Designing a minibinder against an Activator of Hsp90 ATPase 1 family protein

The target is a Flavobacteriaceae protein of the Activator of Hsp90 ATPase 1 family, or possibly one domain of it. Its sequence is: MIPIVVKIETNASKEKIWQAITEVNQMTKWFFEKIPDFEAKVGFETSFNVKSTTRDFYHQWKVKEVMLYERISYAWNYKDIIGESLSVFEIEDVDGKSILTISCFGLESLPKNIPEFTRESCLGGWNYFANRLKEYLEK

The site spans several strands and the neighboring loops and helices, with hydrophobic side chains bordered by charged ones. The binder is a helical protein of 65 residues, and it starts as: QEPESEVDEILALKRRPREFREYIELAYEADQNGLSDEETEKEVAEFFKKNGLADFPDSLLKALQ

Backbone model:
Amino acid sequence: MIPIVVKIETNASKEKIWQAITEVNQMTKWFFEKIPDFEAKVGFETSFNVKSTTRDFYHQWKVKEVMLYERISYAWNYKDIIGESLSVFEIEDVDGKSILTISCFGLESLPKNIPEFTRESCLGGWNYFANRLKEYLEK
Amino acid sequence: QEPESEVDEILALKRRPREFREYIELAYEADQNGLSDEETEKEVAEFFKKNGLADFPDSLLKALQ
């Protein structure tokens, strides 16, 4: 069991990072454009479809933990696809800069025959989103 | 009887915040140092053994009872 871990270092405040990862009008600019709503509240659920060339990926998220300005995590699964992962966002102040750590656990529970769920694909996807978030925060 | 999920397993590990953080950092550093998946799995196994978690997730899931 090996989580995917990516990190962002930025001059943006913890409050700005928190807003960027929890306000839907910001999340749609660096993350998934199709996210319809989001609230940083334990038990909040949202769902949206992302269509690839081969299938629909109907995302289903449920918020599991919220520590304001510090940590949010949510469960992440797909309609009609077995398995579930946990995504964890953690914000720290280190030497006058903010570090956001994004961890994704439980990818081994997803079907092995779907190319998008390989570790290489998921790591590439999280690096892509992390870079977009860093650019968004520094604009 | 509640069904087990990998999400519940990870949430149980977070009840040990130092070990959870060390686990994340181990995975991050392994990737930064270019370890193969096999090398990383060996380091993860040694980490769990060293912290009394050699049978993770089974041992931690009992904490949900």

On the binder's first helix, Val7, Ile10 and Leu11 gather around target Leu86. On its second, Phe20, Tyr23, Ile24, Ala27 and Tyr28 cover target Pro3, Val5 and Phe105. The third and fourth helices meet the target's N-terminus. Every structure and binding outcome described here is computed rather than measured. Each variant is made from the running best, initially the starting design, and compared with it.

The first variant changes Ile24 to Tyr in the binder's second helix, where the isoleucine rests against target Val5 and Phe105. The predicted effect on binding is a probable impairment, and the starting design stays. The variant cannot be placed reliably on the target. A plausible reason is that a large ring fits poorly in the space of a compact aliphatic side chain.

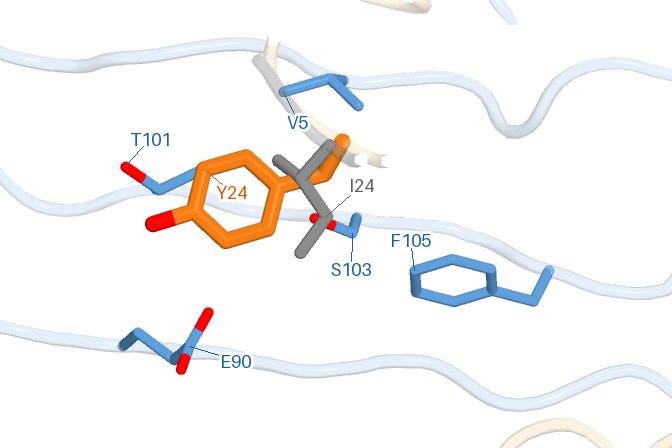
Binder Ile24 to Tyr, with the old side chain gray, the new one orange, and target residues, including Val5, Ser103 and Phe105, blue. The close-ups each come from a single predicted structure, whose polar contacts are dashed; the text goes by what most predictions agree on, which may be fewer bonds.

In the binder's first helix, Lys14 to Arg replaces a residue that forms a salt bridge with target Glu65 and lies against the like-charged target Arg71. According to the prediction, this mutation makes the binder better at holding the target, and it is carried forward. Arg14 keeps those contacts and adds a salt bridge to target Glu90, while binder Phe56 leaves target Met1. The broad guanidinium group probably helps by reaching both carboxylates at once.

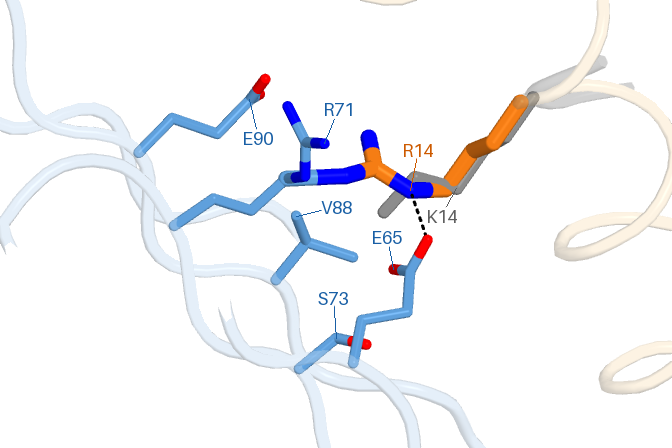
Binder Lys14 to Arg, beside target Glu65, Arg71 and Glu90.

Ile24 to Thr and Ala27 to Tyr come together in the binder's second helix. The isoleucine contacts target Val5 and Phe105, and the alanine contacts target Pro3. In their presence, modelled binding appears greatly diminished, and neither is kept. No dependable arrangement of the complex emerges. Added polarity at position 24 or crowding at 27 could be responsible, but the pair does not separate them.

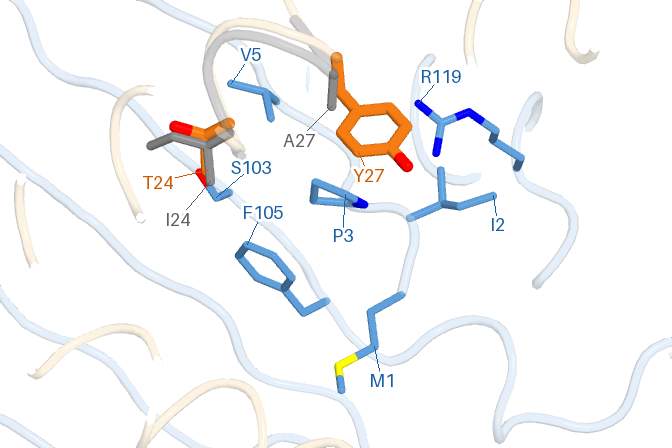
Binder Ile24 to Thr and Ala27 to Tyr, near target Pro3, Val5 and Phe105.

Binder Tyr28 to Arg is evaluated next, removing a second-helix ring that lies on target Val5 and Lys7. This variant is predicted to bind far more weakly than the running best and is dropped. Its position on the target is uncertain. Arginine likely gives up the ring's packing while bringing a positive charge close to the lysine.

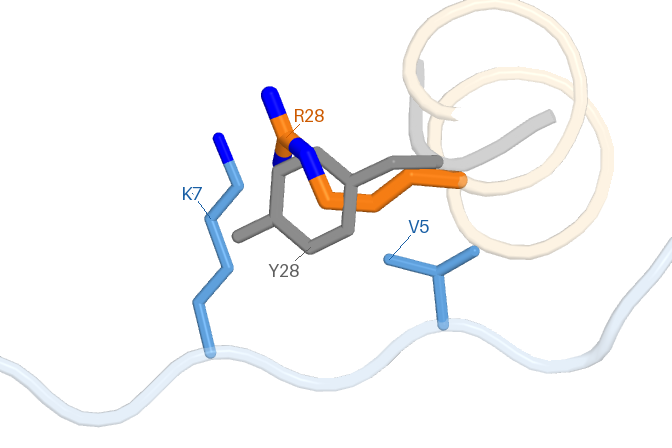
Binder Tyr28 to Arg, with target Val5 and Lys7.

Another variant combines Ile10 to Val with Tyr28 to Met. Binder Ile10 touches target Met1, Leu86 and Phe105, while binder Tyr28 covers target Val5 and Lys7. With both in place, computed binding is much weaker than for the running best, which stands. The model settles on no clear binding mode. Both replacements are hydrophobic, which suggests that size or shape matters at one position or both.

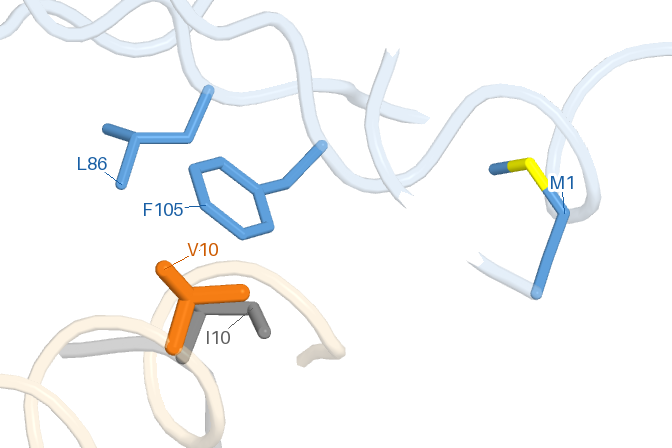
Binder Ile10 to Val, among target Met1, Leu86 and Phe105.

Ile24 to His puts an imidazole where the binder meets target Val5 and Phe105. The predicted affinity trails that of the running best by a wide margin, so isoleucine remains. There is no trustworthy structure to inspect, but a flat, polar ring is presumably costly to bury between these nonpolar neighbors.

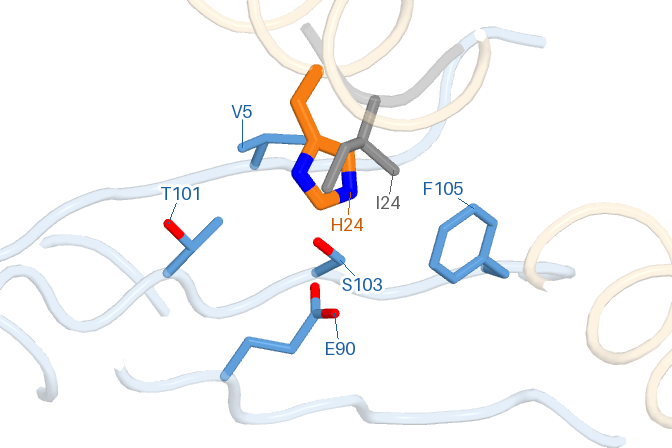
Binder Ile24 to His, facing target Val5, Ser103 and Phe105.

Tyr28 to Glu substitutes an acid for the binder's ring over target Val5 and Lys7. The computed result is a probable severe impairment, and the mutation is discarded. The binder is not docked with any certainty. Although glutamate could in principle pair with the lysine, both charges have now fared badly here, pointing to lost packing as the shared cause.

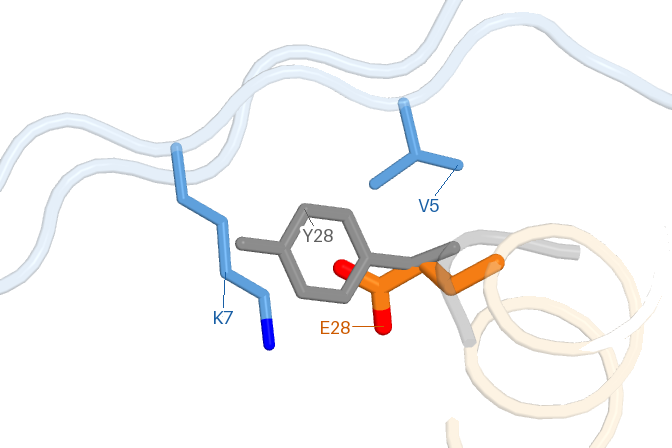
Binder Tyr28 to Glu, next to target Val5 and Lys7.

Asp31 to Tyr, in the binder's second helix, is paired with Val44 to Gly, in its third. The aspartate only grazes target Leu123, and the valine has little contact with target Met1. According to the prediction, the pair makes the binder much worse at holding the target, and it is set aside. The bound geometry is unresolved, and such marginal contacts do not explain the loss. Glycine may destabilize its helix, or tyrosine may crowd the interface.

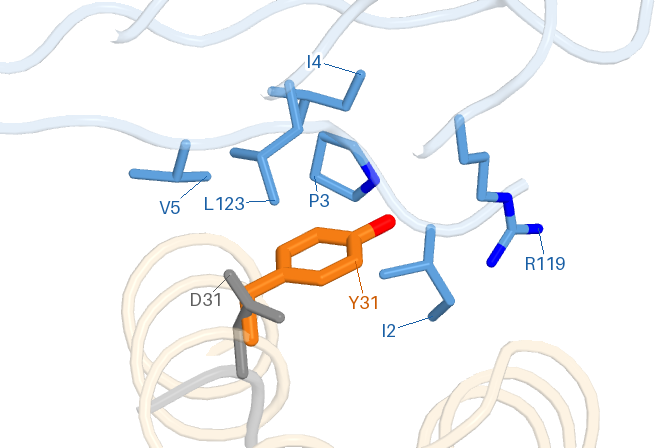
Binder Asp31 to Tyr, near target Val5, Arg119 and Leu123.

Glu25 to Asp shortens an acid on the binder's second helix that forms a salt bridge with target Lys7. In its presence, predicted binding appears essentially unaffected, and the running best keeps glutamate. Asp25 makes the same bridge, probably because the flexible lysine can adjust to either length.

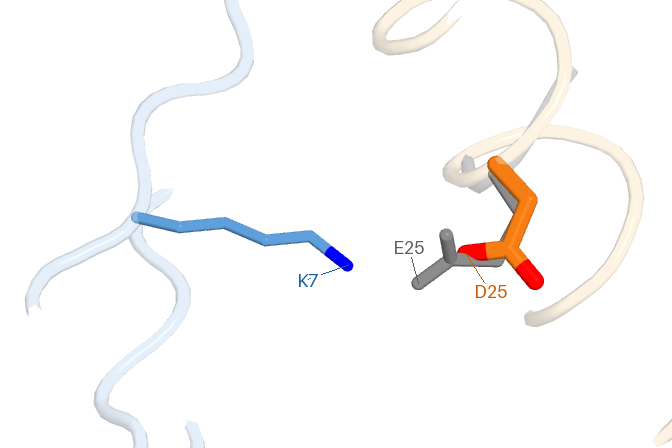
Binder Glu25 to Asp, opposite target Lys7.

Ile24 to Met and Glu25 to Thr are evaluated together, altering the binder's contact with target Val5 and Phe105 and its bridge to target Lys7. This binder is expected to bind far more weakly than the running best and is not retained. The prediction leaves its placement in doubt. Threonine cannot form the salt bridge, and methionine may fit less snugly, but their shares of the loss are unknown.

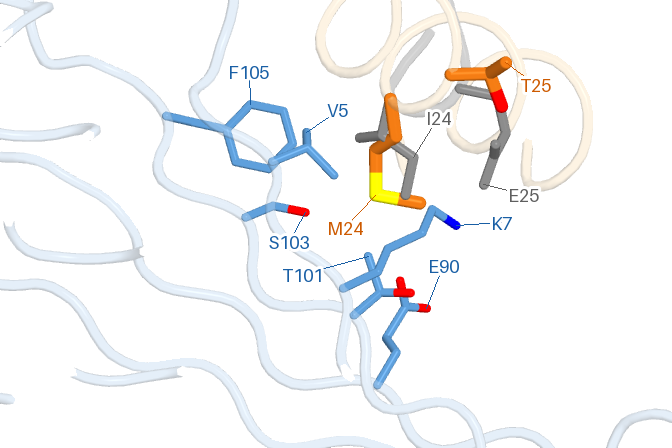
Binder Ile24 to Met and Glu25 to Thr, with target Val5, Lys7 and Phe105.

Ala27 to Phe and Tyr28 to Ser enlarge the binder residue on target Pro3 and shrink the one on target Val5 and Lys7. With these in place, modelled binding is far weaker than for the running best, and both are rejected. No convincing complex forms in the model. Phenylalanine may collide with the proline, serine may leave the valine uncovered, or both may happen.

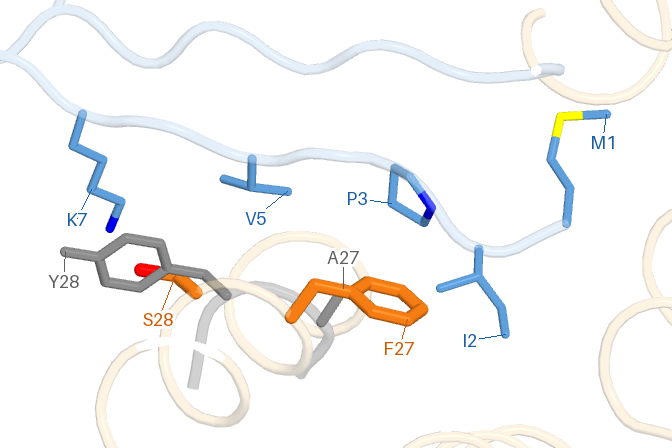
Binder Ala27 to Phe and Tyr28 to Ser, beside target Pro3, Val5 and Lys7.

Back in the binder's first helix, Leu11 to Gln changes a residue nestled against target Lys64, Glu65 and Leu86. The computed affinity trails that of the running best, so leucine stays. The new contacts cannot be assigned reliably. Leucine probably suits both the target leucine and the hydrocarbon stems of the charged residues better than a polar amide does.

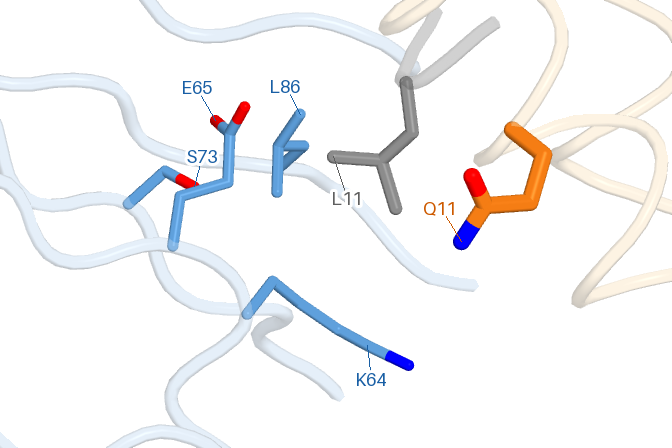
Binder Leu11 to Gln, laid onto the earlier design's pose, with target Lys64, Glu65 and Leu86.

Glu6 to Val, near the start of the same helix, replaces an acid lying close to target Glu108. The prediction indicates a probable improvement, and the variant becomes the running best. Val6 rests on target Glu84, and both it and binder Val7 make backbone hydrogen bonds to that residue. Val7 also reaches target Lys64, binder Leu64 reaches target Ser109, and binder Ile10 loses target Met1. Relief of charge repulsion may let the helix settle against this acidic edge.

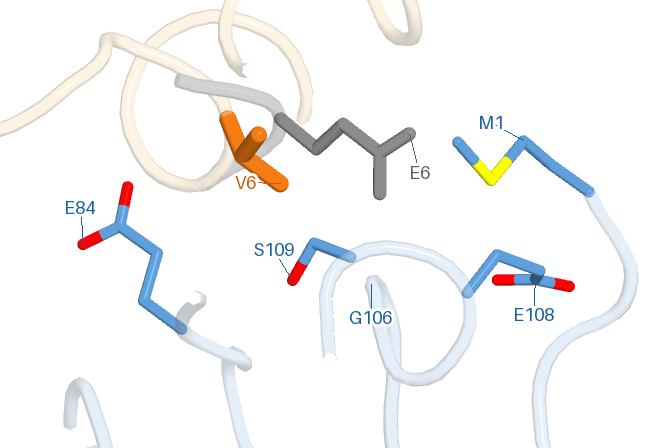
Binder Glu6 to Val, near target Glu84, Gly106 and Glu108.

Binder Asp31 to Gln lengthens and neutralizes the residue that brushes target Leu123. According to the prediction, it leaves the binder about as good at holding the target, and it is not adopted. Gln31 forms hydrogen bonds with target Arg119 and the backbone of target Val5, while binder Val6 loses its packing against target Glu84. The new bonds may do little more than replace bonds to water.

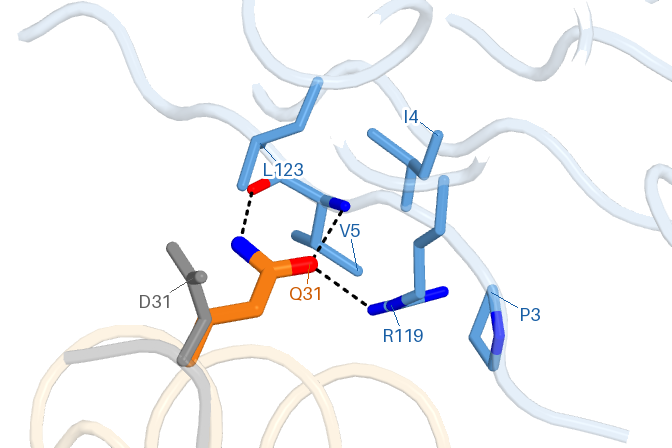
Binder Asp31 to Gln, with target Val5, Arg119 and Leu123.

In the binder's fourth helix, Pro57 to Tyr accompanies Leu64 to Ala. The proline has no consistent target contact, and the leucine touches target Ser109. In the presence of both mutations, predicted binding appears greatly enhanced, and both are carried forward. Tyr57 makes a hydrogen bond to the backbone of target Met1, and Ala64 lies against target Glu108 and Ser109. Binder Val6 gains target Met1 and Gly106, and binder Asp37 gains target Ile2. The backbone hydrogen bonds to target Glu84 disappear, as does the contact of binder Val7 with target Lys64. The new bond, a helix freed of proline or a closer approach by alanine could each contribute, so neither mutation can be credited alone.

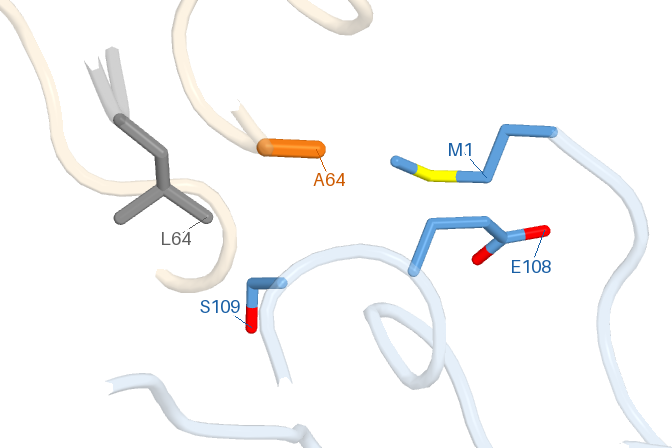
Binder Leu64 to Ala, with the old binder laid onto the new pose, near target Met1, Glu108 and Ser109.

Ser5 to Thr is evaluated with Ile24 to Val. The serine, in a binder loop, forms a hydrogen bond with target Glu84, and the isoleucine now touches target Val5, Ser103 and Phe105. This variant is predicted to bind about as strongly as the running best, which is unchanged. Thr5 only skims target Glu84, and Val24 keeps target Val5 and Ser103 but loses Phe105. Binder Arg14 and Phe20 gain packing on target Glu65 and Val88, respectively, while binder Val6 and Ala64 lose it on target Glu84 and Ser109. Valine may be tolerated because it shares isoleucine's nonpolar, branched shape.

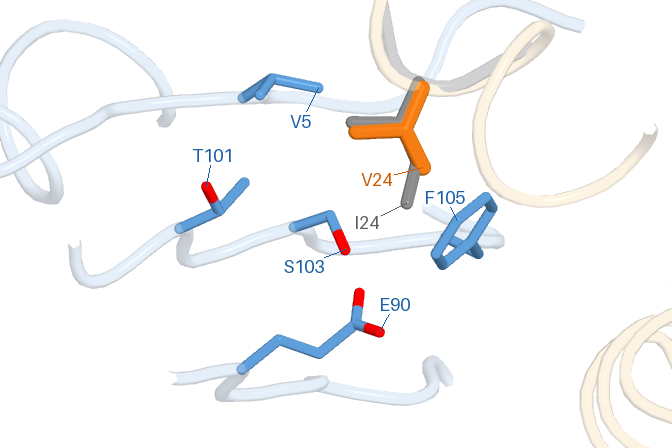
Binder Ile24 to Val, facing target Val5, Ser103 and Phe105.

Ile24 to Tyr and Glu25 to Tyr replace the binder residues that contact target Val5, Ser103 and Phe105 and bridge to target Lys7. The modelled affinity falls far behind that of the running best, and the pair is dropped. The binder's orientation cannot be established. Tyrosine at 24 was already unfavorable alone in the starting design, and losing the salt bridge may add to the cost.

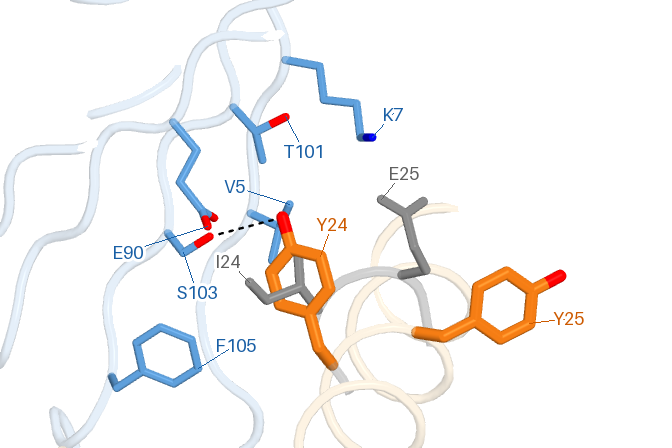
Binder Ile24 to Tyr and Glu25 to Tyr, beside target Val5, Lys7 and Phe105.

Tyr28 to Phe removes the hydroxyl from the binder's ring on target Val5 and Lys7. With it in place, computed binding is about the same as for the running best, so tyrosine is kept. Phe28 covers the same residues, suggesting that the ring supplies the useful contact and the hydroxyl is dispensable.

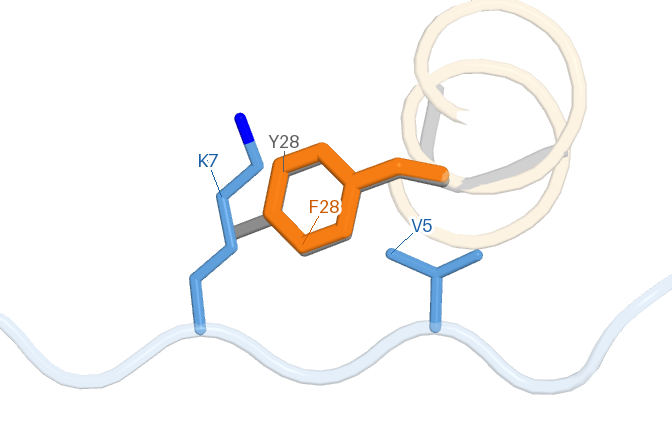
Binder Tyr28 to Phe, against target Val5 and Lys7.

The best design overall carries Glu6 to Val, Lys14 to Arg, Pro57 to Tyr and Leu64 to Ala. It is predicted to bind far better than the starting design, and its interface is modelled with confidence. Its sequence is: QEPESVVDEILALRRRPREFREYIELAYEADQNGLSDEETEKEVAEFFKKNGLADFYDSLLKAAQ

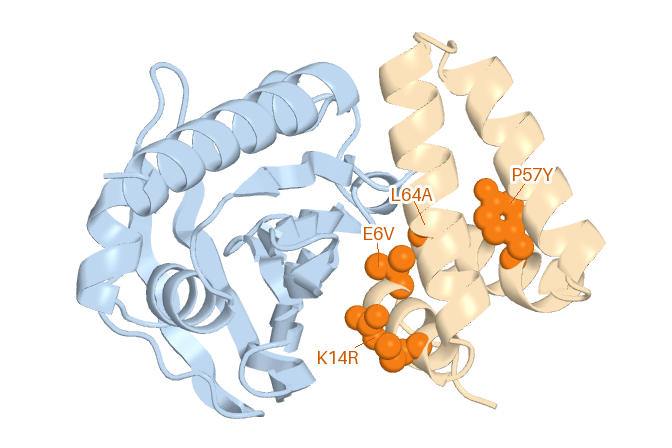
The whole final complex, with the target pale blue, the binder pale orange and the side chains that differ from the start as orange spheres.

For this target, the predictions favor close nonpolar packing over its Pro3, Val5, Leu86 and Phe105. The binder supplies this through Val7, Ile10 and Leu11 on one helix and Phe20, Tyr23, Ile24, Ala27 and Tyr28 on the next. Position 24 appears to need a compact, branched hydrophobe and position 28 an aromatic ring. A small residue seems prudent at 27, although larger ones were tried only alongside other mutations.

Around that core, the predictions favor complementary charges: binder Arg14 between target Glu65 and Glu90, and an acid of either length at binder position 25 facing target Lys7. They also prefer valine to glutamate at binder position 6, and they favor binder Tyr57 and Ala64 together, near target Met1, Glu108 and Ser109. In the binder, they argue against rings at 24, charges at 28, a polar amide at 11 and an acid at 6 beside the target's acidic edge.